Substitutions in a minibinder against an MT1864/Rv1816-like regulator protein

Target, HTH-type transcriptional regulator MT1864/Rv1816-like C-terminal domain-containing protein: MFTAKHEVEPDAEIRVLGHRSLEIAAEVIAEAQRSGAVRSGDAVRLAQVAFSTVHGLAVLAVGDLLDDTPVGEATDLALEILLTGLRGTS

Starting design, an 88-residue minibinder: MSEMEELERFLDIVLKVYEKKYKKKGKEVPEKIKELLERYKEAVRKSKDLIEAKFIPLLAAFGPAAVADPKTAKEILKAGIEVLERRQ

Predicted complex (target, then binder):
């Protein structure tokens, strides 16, 4: 008796939108890989790392877990690390 | 309209979605979210290549969405997807 699979949970729609956002990010990365602007590698994994970083930053910032680090400085550093890592030479 | 102007406008839309939702709750948008969004917008203005111009608006939408209620997060994600799909 399997009845629950006909319902879309609110979290399920967020998962669908999140997957689509990740696909778009991976496509942007893959396009940049073809031009040489972004390092070789699995574009989906690269996108996942980038999103994990900014998700964690937002959670820490709103939760006041960055202590003495101003949000702006943490954001600038996160962008520097992500973009530098994405551009690497490989 | 230039690609940069469209991406900056997307970031303004993200902020307005936050403002609308917090106003409905009788609150102001957290200053930390506004600062995050302003830094992403600055990064778009400084962008010199494709990855920065397209990727940063996604980060700006997705990062703060992590701390939004589910309805606000969906609206932000939908807006971001629409903008970026139109550019592909």
């Amino acid at each position: 008796m399997f009845t629950a699979k006909h319902e879309v949970e609110p979290d399920a729609e967020i998962r669908v939108l999140g997957h689509r956002s990740l696909e778009i990010a991976a496509e942007v990365i893959a396009e940049a890989q073809r031009s040489g602007a972004v390092r070789s590698g699995d574009a989906v994994r690269l996108a996942q790392v980038a999103f994990s970083t900014v998700h964690g930053l937002a959670v820490l910032a709103v939760g006041d877990l960055l202590d003495d680090t101003p949000v702006g400085e943490a954001t600038d550093l996160a962008l520097e690390i992500l973009l530098t890592g994405l551009r690497g030479t490989s | 309209m230039s690609e940069m102007e469209e991406l900056e406008r997307f970031l303004d839309i993200v902020l307005k979605v936050y403002e609308k939702k917090y106003k409905k709750k009788g609150k102001e948008v957290p200053e930390k979210i506004k600062e995050l969004l302003e830094r992403y917008k600055e990064a778009v203005r400084k962008s010199k290549d494709l990855i920065e111009a397209k990727f940063i608006p996604l980060l700006a939408a997705f990062g703060p969405a992590a701390v939004a209620d589910p309805k606000t997060a969906k609206e932000i994600l939908k807006a971001g997807i629409e903008v970026l799909e139109r550019r592909q």

The site is a largely helical, nonpolar surface with charged edges. Binder helix 3 lays Phe55, Leu58, Leu59 and Phe62 against a patch that includes target Ala25, Ala50, Phe51 and Val54. Binder helix 2 covers target Val71, Gly72 and Thr75, while helix 4 runs along target Glu13, Leu17, Arg20 and Ile24. All structures and binding effects here are computed and would need confirming by experiment. Each variant carries substitutions in the binder and is compared with the working design, the best one up to that point.

The first variant pairs p.Gly63Gln with p.Pro70Asp and is predicted to leave binding about the same. In binder helix 3, Gly63 only grazes target Val54, His55 and Ala58, whereas glutamine rests against the valine and alanine. In helix 4, Asp70 meets target Ile14 more fully than proline does. Both add polar side chains beside nonpolar ones, which may explain why closer contact brings no gain. Neither is kept.

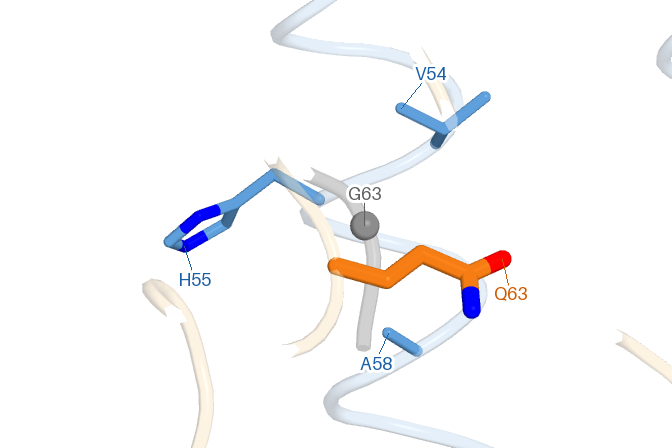
p.Gly63Gln with target Val54, His55 and Ala58; close-ups show the old side chain in gray, the new one in orange and target residues in blue. Each close-up shows one of several predicted models, with close polar atoms joined by dashes; the text counts only contacts that most of the models share.

For p.Gly63Tyr with p.Leu77Tyr, the computed outcome is flat for binding. Binder Tyr77, in helix 4, keeps the leucine's contact with target Leu17 and adds target Gly18, while binder Tyr63 only brushes target Phe51. Nearby, binder Val67 loses target Ala58 and Val59, so gains and losses may cancel. The starting design stays in place.

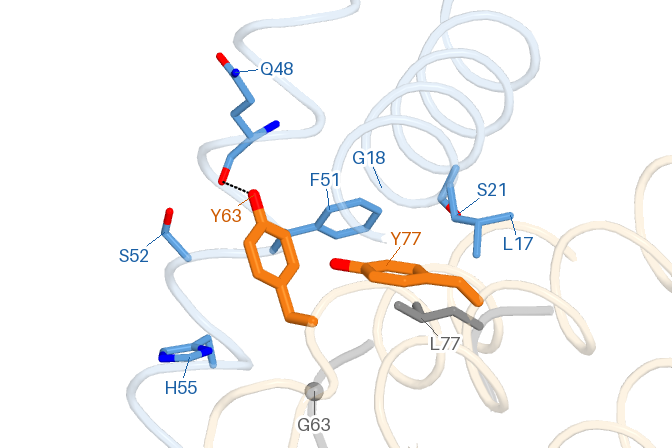
p.Leu77Tyr and p.Gly63Tyr with target Leu17, Gly18, Phe51 and His55.

The predicted effect of p.Lys54Asp with p.Gly63Ser is a reduction in binding. Binder Lys54, in helix 3, lies against target Val28 and forms a salt bridge with target Glu31. Aspartate is shorter and could repel that glutamate, but the variant cannot be placed reliably on the target, and the serine's share is unknown. Both are dropped.

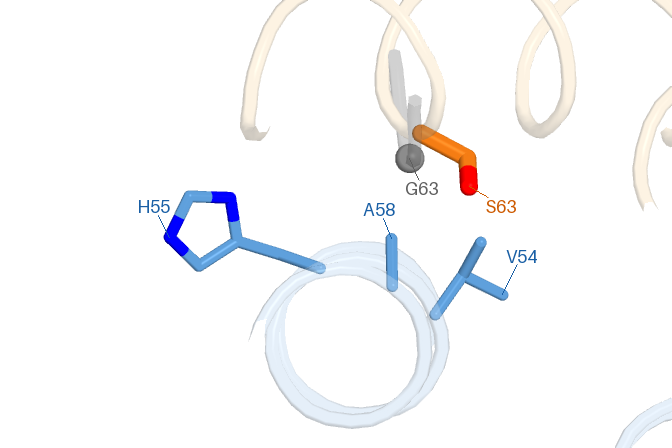
p.Gly63Ser with target Val54, His55 and Ala58.

Judged against the working design, p.Leu11Pro with p.Ile51Ala confers greatly improved predicted binding. Binder position 11, in helix 1, has no lasting target contact before or after. In helix 3, Ile51 meets target Ala32 and Val38, whereas alanine only skims target Val28 and Ala32. Binder Lys48 gains contact with target Arg87, and binder Leu36 loses target Leu57 and Thr75. The contacts do not explain so large a gain; alanine might ease the seating of helix 3, or proline might reshape helix 1. Both enter the working design.

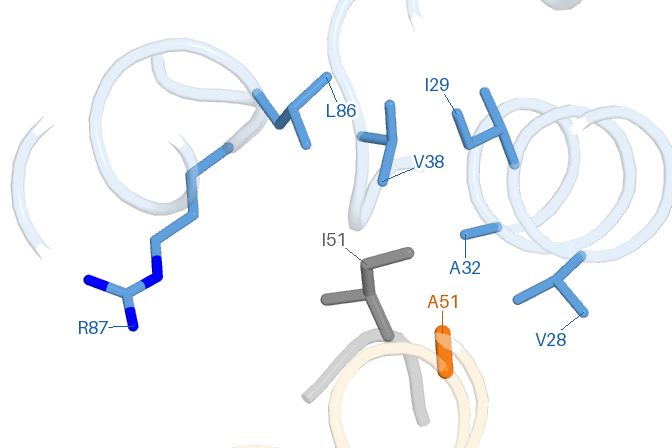
p.Ile51Ala with target Val28, Ala32, Val38 and Arg87.

The next variant combines p.Ala73Pro and p.Leu77Val and is predicted to weaken binding sharply. Binder Pro73 loses the alanine's faint contact with target Ile14, while Val77 still reaches target Leu17. In helix 3, binder Phe55 parts from target Ala25 and binder Leu58 from target Phe51. Proline lacks a backbone hydrogen bond donor and valine favors helices less than leucine, so a disturbance of helix 4 may spread to its neighbor. Neither is retained.

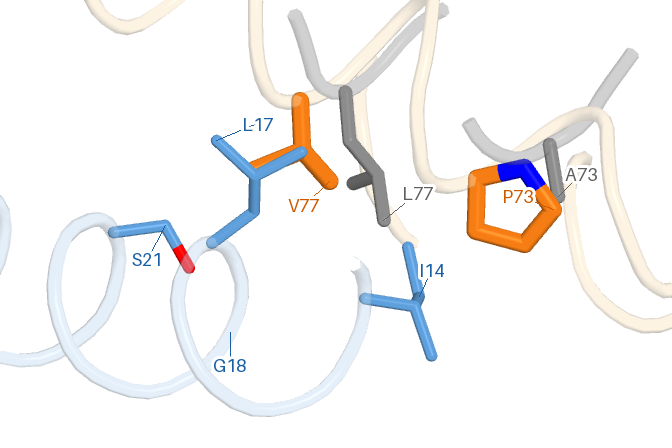
p.Leu77Val and p.Ala73Pro with target Ile14, Leu17, Gly18 and Ser21.

With p.Lys54Met and p.Gln88Ala, the computed outcome is strongly negative for binding. In the working design, binder Lys54 touches target Val28 without its earlier salt bridge, and the binder's terminal Gln88 just reaches target Glu27. These modest contacts do not account for the drop, and the variant yields no dependable complex to inspect. It is discarded.

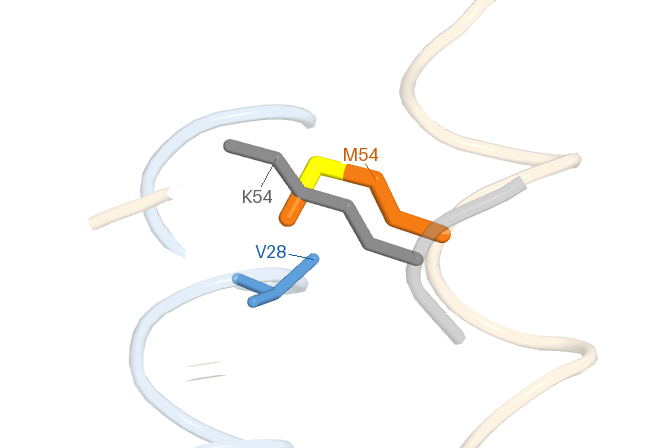
p.Lys54Met with target Val28.

The modelled effect of p.Glu35Lys with p.Glu85Tyr is a large reduction in binding. Binder Glu35, in helix 2, sits against target Val71 and Gly72 and hydrogen bonds to the glycine's backbone; lysine keeps only the valine contact. In helix 4, Tyr85 replaces a salt bridge to target Arg20 with a hydrogen bond and packing. Binder Phe55 and Leu58 again lose target Ala25 and Phe51. Either acidic side chain may help hold the binder in register, and both glutamates stay.

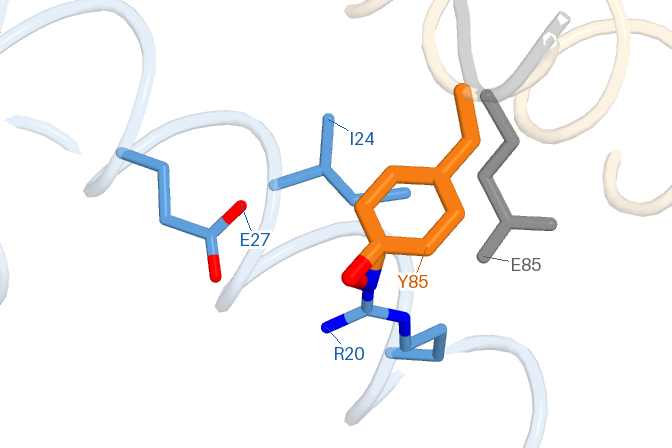
p.Glu85Tyr with target Arg20, Ile24 and Glu27.

Relative to the working design, p.Lys54Leu with p.Phe62Gln confers diminished predicted binding. Binder Leu54 makes less contact with target Val28 than lysine does. Binder Phe62 meets target Phe51 and His55, but glutamine retains only the former. An aromatic ring plausibly suits these two rings better than a polar amide, although either substitution could be responsible. Neither is carried forward.

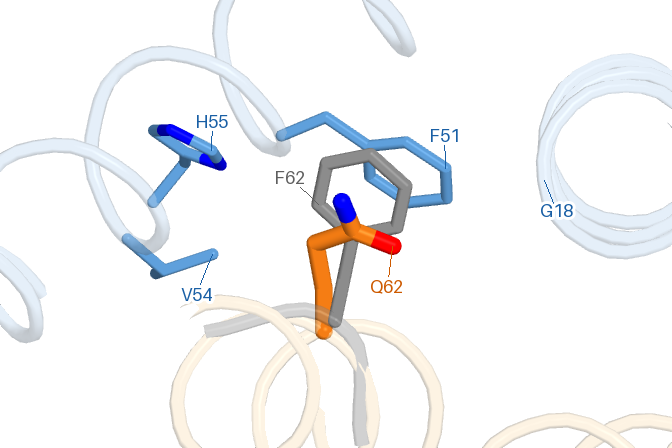
p.Phe62Gln with target Phe51, Val54 and His55.

A variant carrying p.Leu36Phe and p.Leu59Tyr is predicted to bind much less well. In helix 2, binder Leu36 touches only target Val71, whereas phenylalanine also reaches target Leu57, Ala58, Ala61 and Thr75. At the center, however, binder Tyr59 loses the leucine's contact with target Phe51, binder Leu58 loses the same partner, and binder Phe55 leaves target Ala25. A bulky, hydroxyl-bearing ring may fit this nonpolar patch poorly, whatever is gained elsewhere. Both leucines remain.

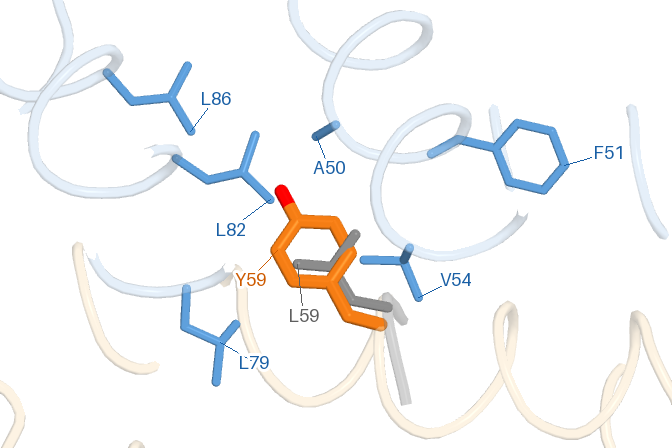
p.Leu59Tyr with target Ala50, Phe51 and Val54.

For p.Glu52Gly with p.Phe55Met, the computed result is strongly unfavorable for binding. Binder Glu52 contacts target Leu83 and pairs with target Arg87, while binder Phe55 nestles among target Ala25, Ile29, Ala50 and Leu86. No trustworthy bound arrangement emerges for the variant. Glycine may loosen helix 3, and flexible methionine may fill the ring's space less well. The pair is rejected.

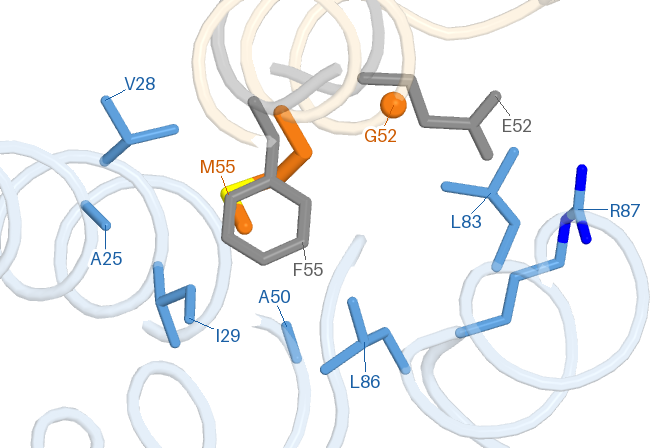
p.Phe55Met and p.Glu52Gly with target Ala25, Ile29, Ala50, Leu83, Leu86 and Arg87.

The expected effect of p.Glu35Phe with p.Gly63Met is a steep fall in binding. A phenylalanine side chain cannot make the hydrogen bond from binder Glu35 to the backbone of target Gly72. Since large residues at binder position 63 are tolerated in earlier variants, losing the glutamate is the likelier cause, but the variant's placement is too uncertain to check this. The working design is unchanged.

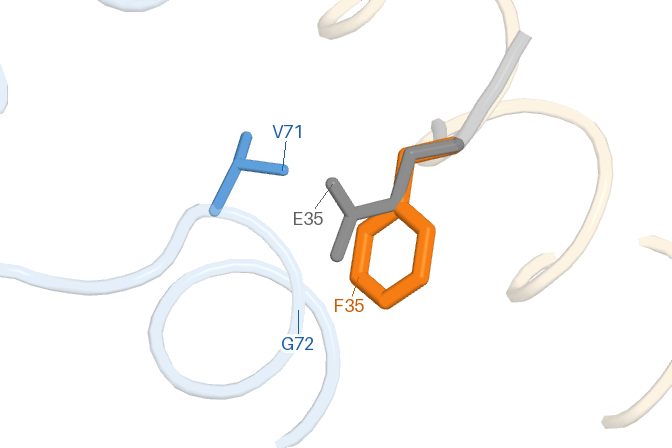
p.Glu35Phe with target Val71 and Gly72.

Compared with the working design, p.Val17Leu with p.Lys74Ala confers improved predicted binding. Binder Lys74, in helix 4, forms salt bridges with target Asp11 and Glu13 and lies along target Ile14 and Leu17; alanine leaves only glancing contacts. Binder position 17, in helix 1, makes no persistent target contact with either side chain, and binder Phe62 gains target Val54. Exposed salt bridges often contribute little, and both new residues favor helices, so the benefit may lie in the binder's own fold. Both are adopted.

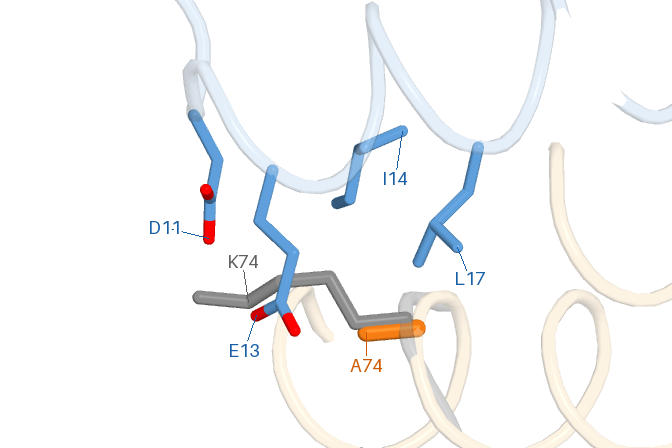
p.Lys74Ala with target Asp11, Glu13, Ile14 and Leu17.

Combining p.Lys32Glu with p.Leu84Met is predicted to reduce binding severely. Binder Lys32, in helix 2, forms a salt bridge with target Asp64, hydrogen bonds to the backbone of target Ala61 and touches target Val71. Binder Leu84, in helix 4, rests on target Ile24. The variant docks differently, and neither new residue holds a consistent target contact. It is set aside.

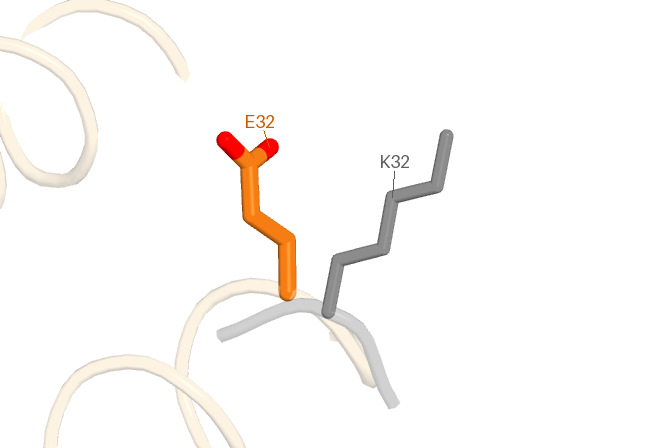
p.Lys32Glu, with the old binder laid onto the new pose.

When p.Lys32Glu accompanies p.Gly80Ala, computed binding is essentially level. Binder Glu32 touches target Ala61 and Val71 without the lysine's polar bonds, and position 80 in helix 4 stays out of steady contact. Binder Ile33 gains target Val62 and binder Leu36 regains target Leu57 and Thr75, perhaps offset by losses that include the hydrogen bond from binder Glu35. The pair is not kept.

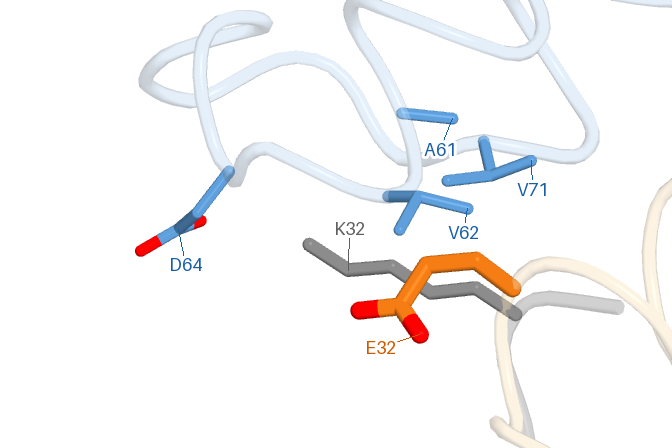
p.Lys32Glu with target Ala61, Val62, Asp64 and Val71.

The predicted effect of p.Lys32Glu with p.Lys41Arg on binding is neutral. Binder position 41, in helix 2, has no stable target contact as either residue. Binder Glu32, Ile33 and Leu36 behave as in the preceding variant, and binder Glu35 again loses its hydrogen bond. The charge reversal thus seems tolerable, which points to p.Leu84Met, alone or in combination, for the earlier severe drop. The working design stands.

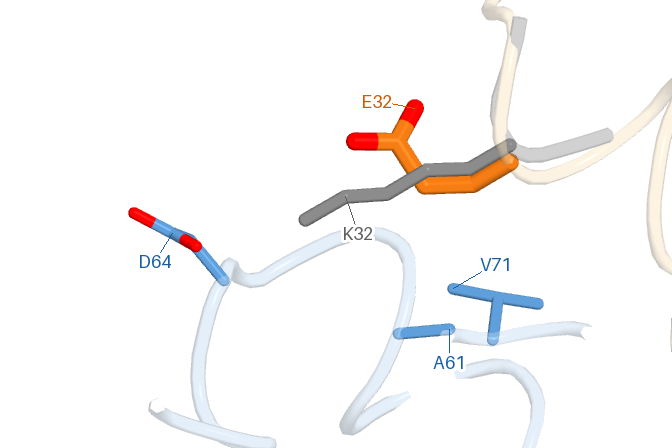
p.Lys32Glu with target Ala61, Asp64 and Val71.

Judged against the working design, p.Lys32Glu with p.Pro57Met confers stronger predicted binding. Binder Glu32, Ile33 and Leu36 make the same contacts as in the preceding variant, but now binder Glu35 keeps its hydrogen bond to target Gly72. Losses include the salt bridge from binder Glu52 to target Arg87. Binder position 57 has no sustained target contact before or after, yet removing a proline from within helix 3 may steady the main binding helix. Since p.Lys32Glu brings no gain with other partners, p.Pro57Met is the likelier contributor, though it is never tested alone. Both are kept.

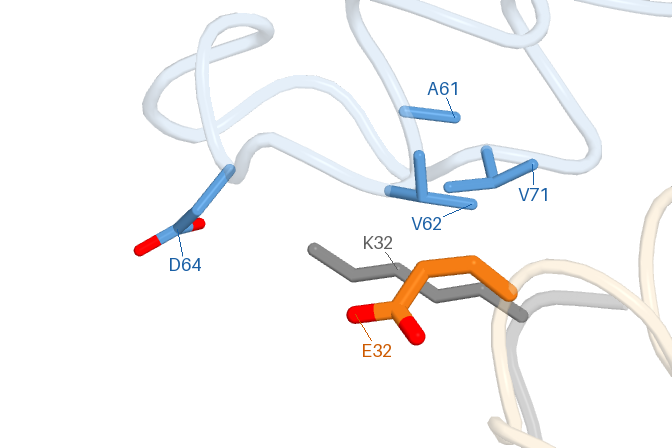
p.Lys32Glu beside target Ala61, Val62, Asp64 and Val71.

The best design overall carries p.Leu11Pro, p.Val17Leu, p.Lys32Glu, p.Ile51Ala, p.Pro57Met and p.Lys74Ala. Its interface is modelled with confidence, and its predicted binding is far better than that of the starting design.

Final sequence: MSEMEELERFPDIVLKLYEKKYKKKGKEVPEEIKELLERYKEAVRKSKDLAEAKFIMLLAAFGPAAVADPKTAAEILKAGIEVLERRQ

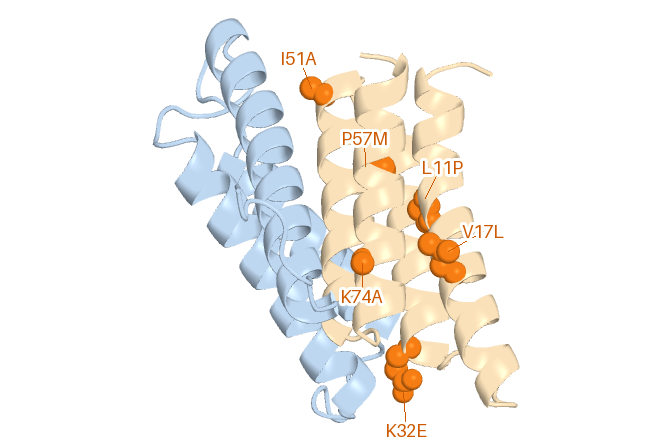
The whole final complex, with the target in pale blue, the binder in pale orange and side chains that differ from the start as orange spheres.

The predictions favor a nonpolar face on binder helix 3, with phenylalanines at 55 and 62 and leucines at 58 and 59 covering the patch around target Ala25, Ala50 and Phe51. On one flank, aliphatic binder Ile33 and Leu36 supply packing, Glu35 bonds to the backbone of target Gly72, and Arg39 pairs with target Asp76. On the other, binder Leu77, Ile81 and Leu84 cover target Leu17 and Ile24, while binder Lys78 and Glu85 complement target Glu13 and Arg20.

Because substitutions come in pairs and several of these positions are never varied, individual preferences remain inferences. Predicted gains accompany alanine at binder edge positions 51 and 74 and changes away from the contact surface, including removal of the proline in helix 3. The predictions disfavor variants that replace binder Glu35, Lys54, Phe55 or Leu84, put polar groups at 59 or 62, or introduce proline into helix 4. Added contact at the edges does not rescue any variant in which binder Phe55 and Leu58 lose target Ala25 and Phe51.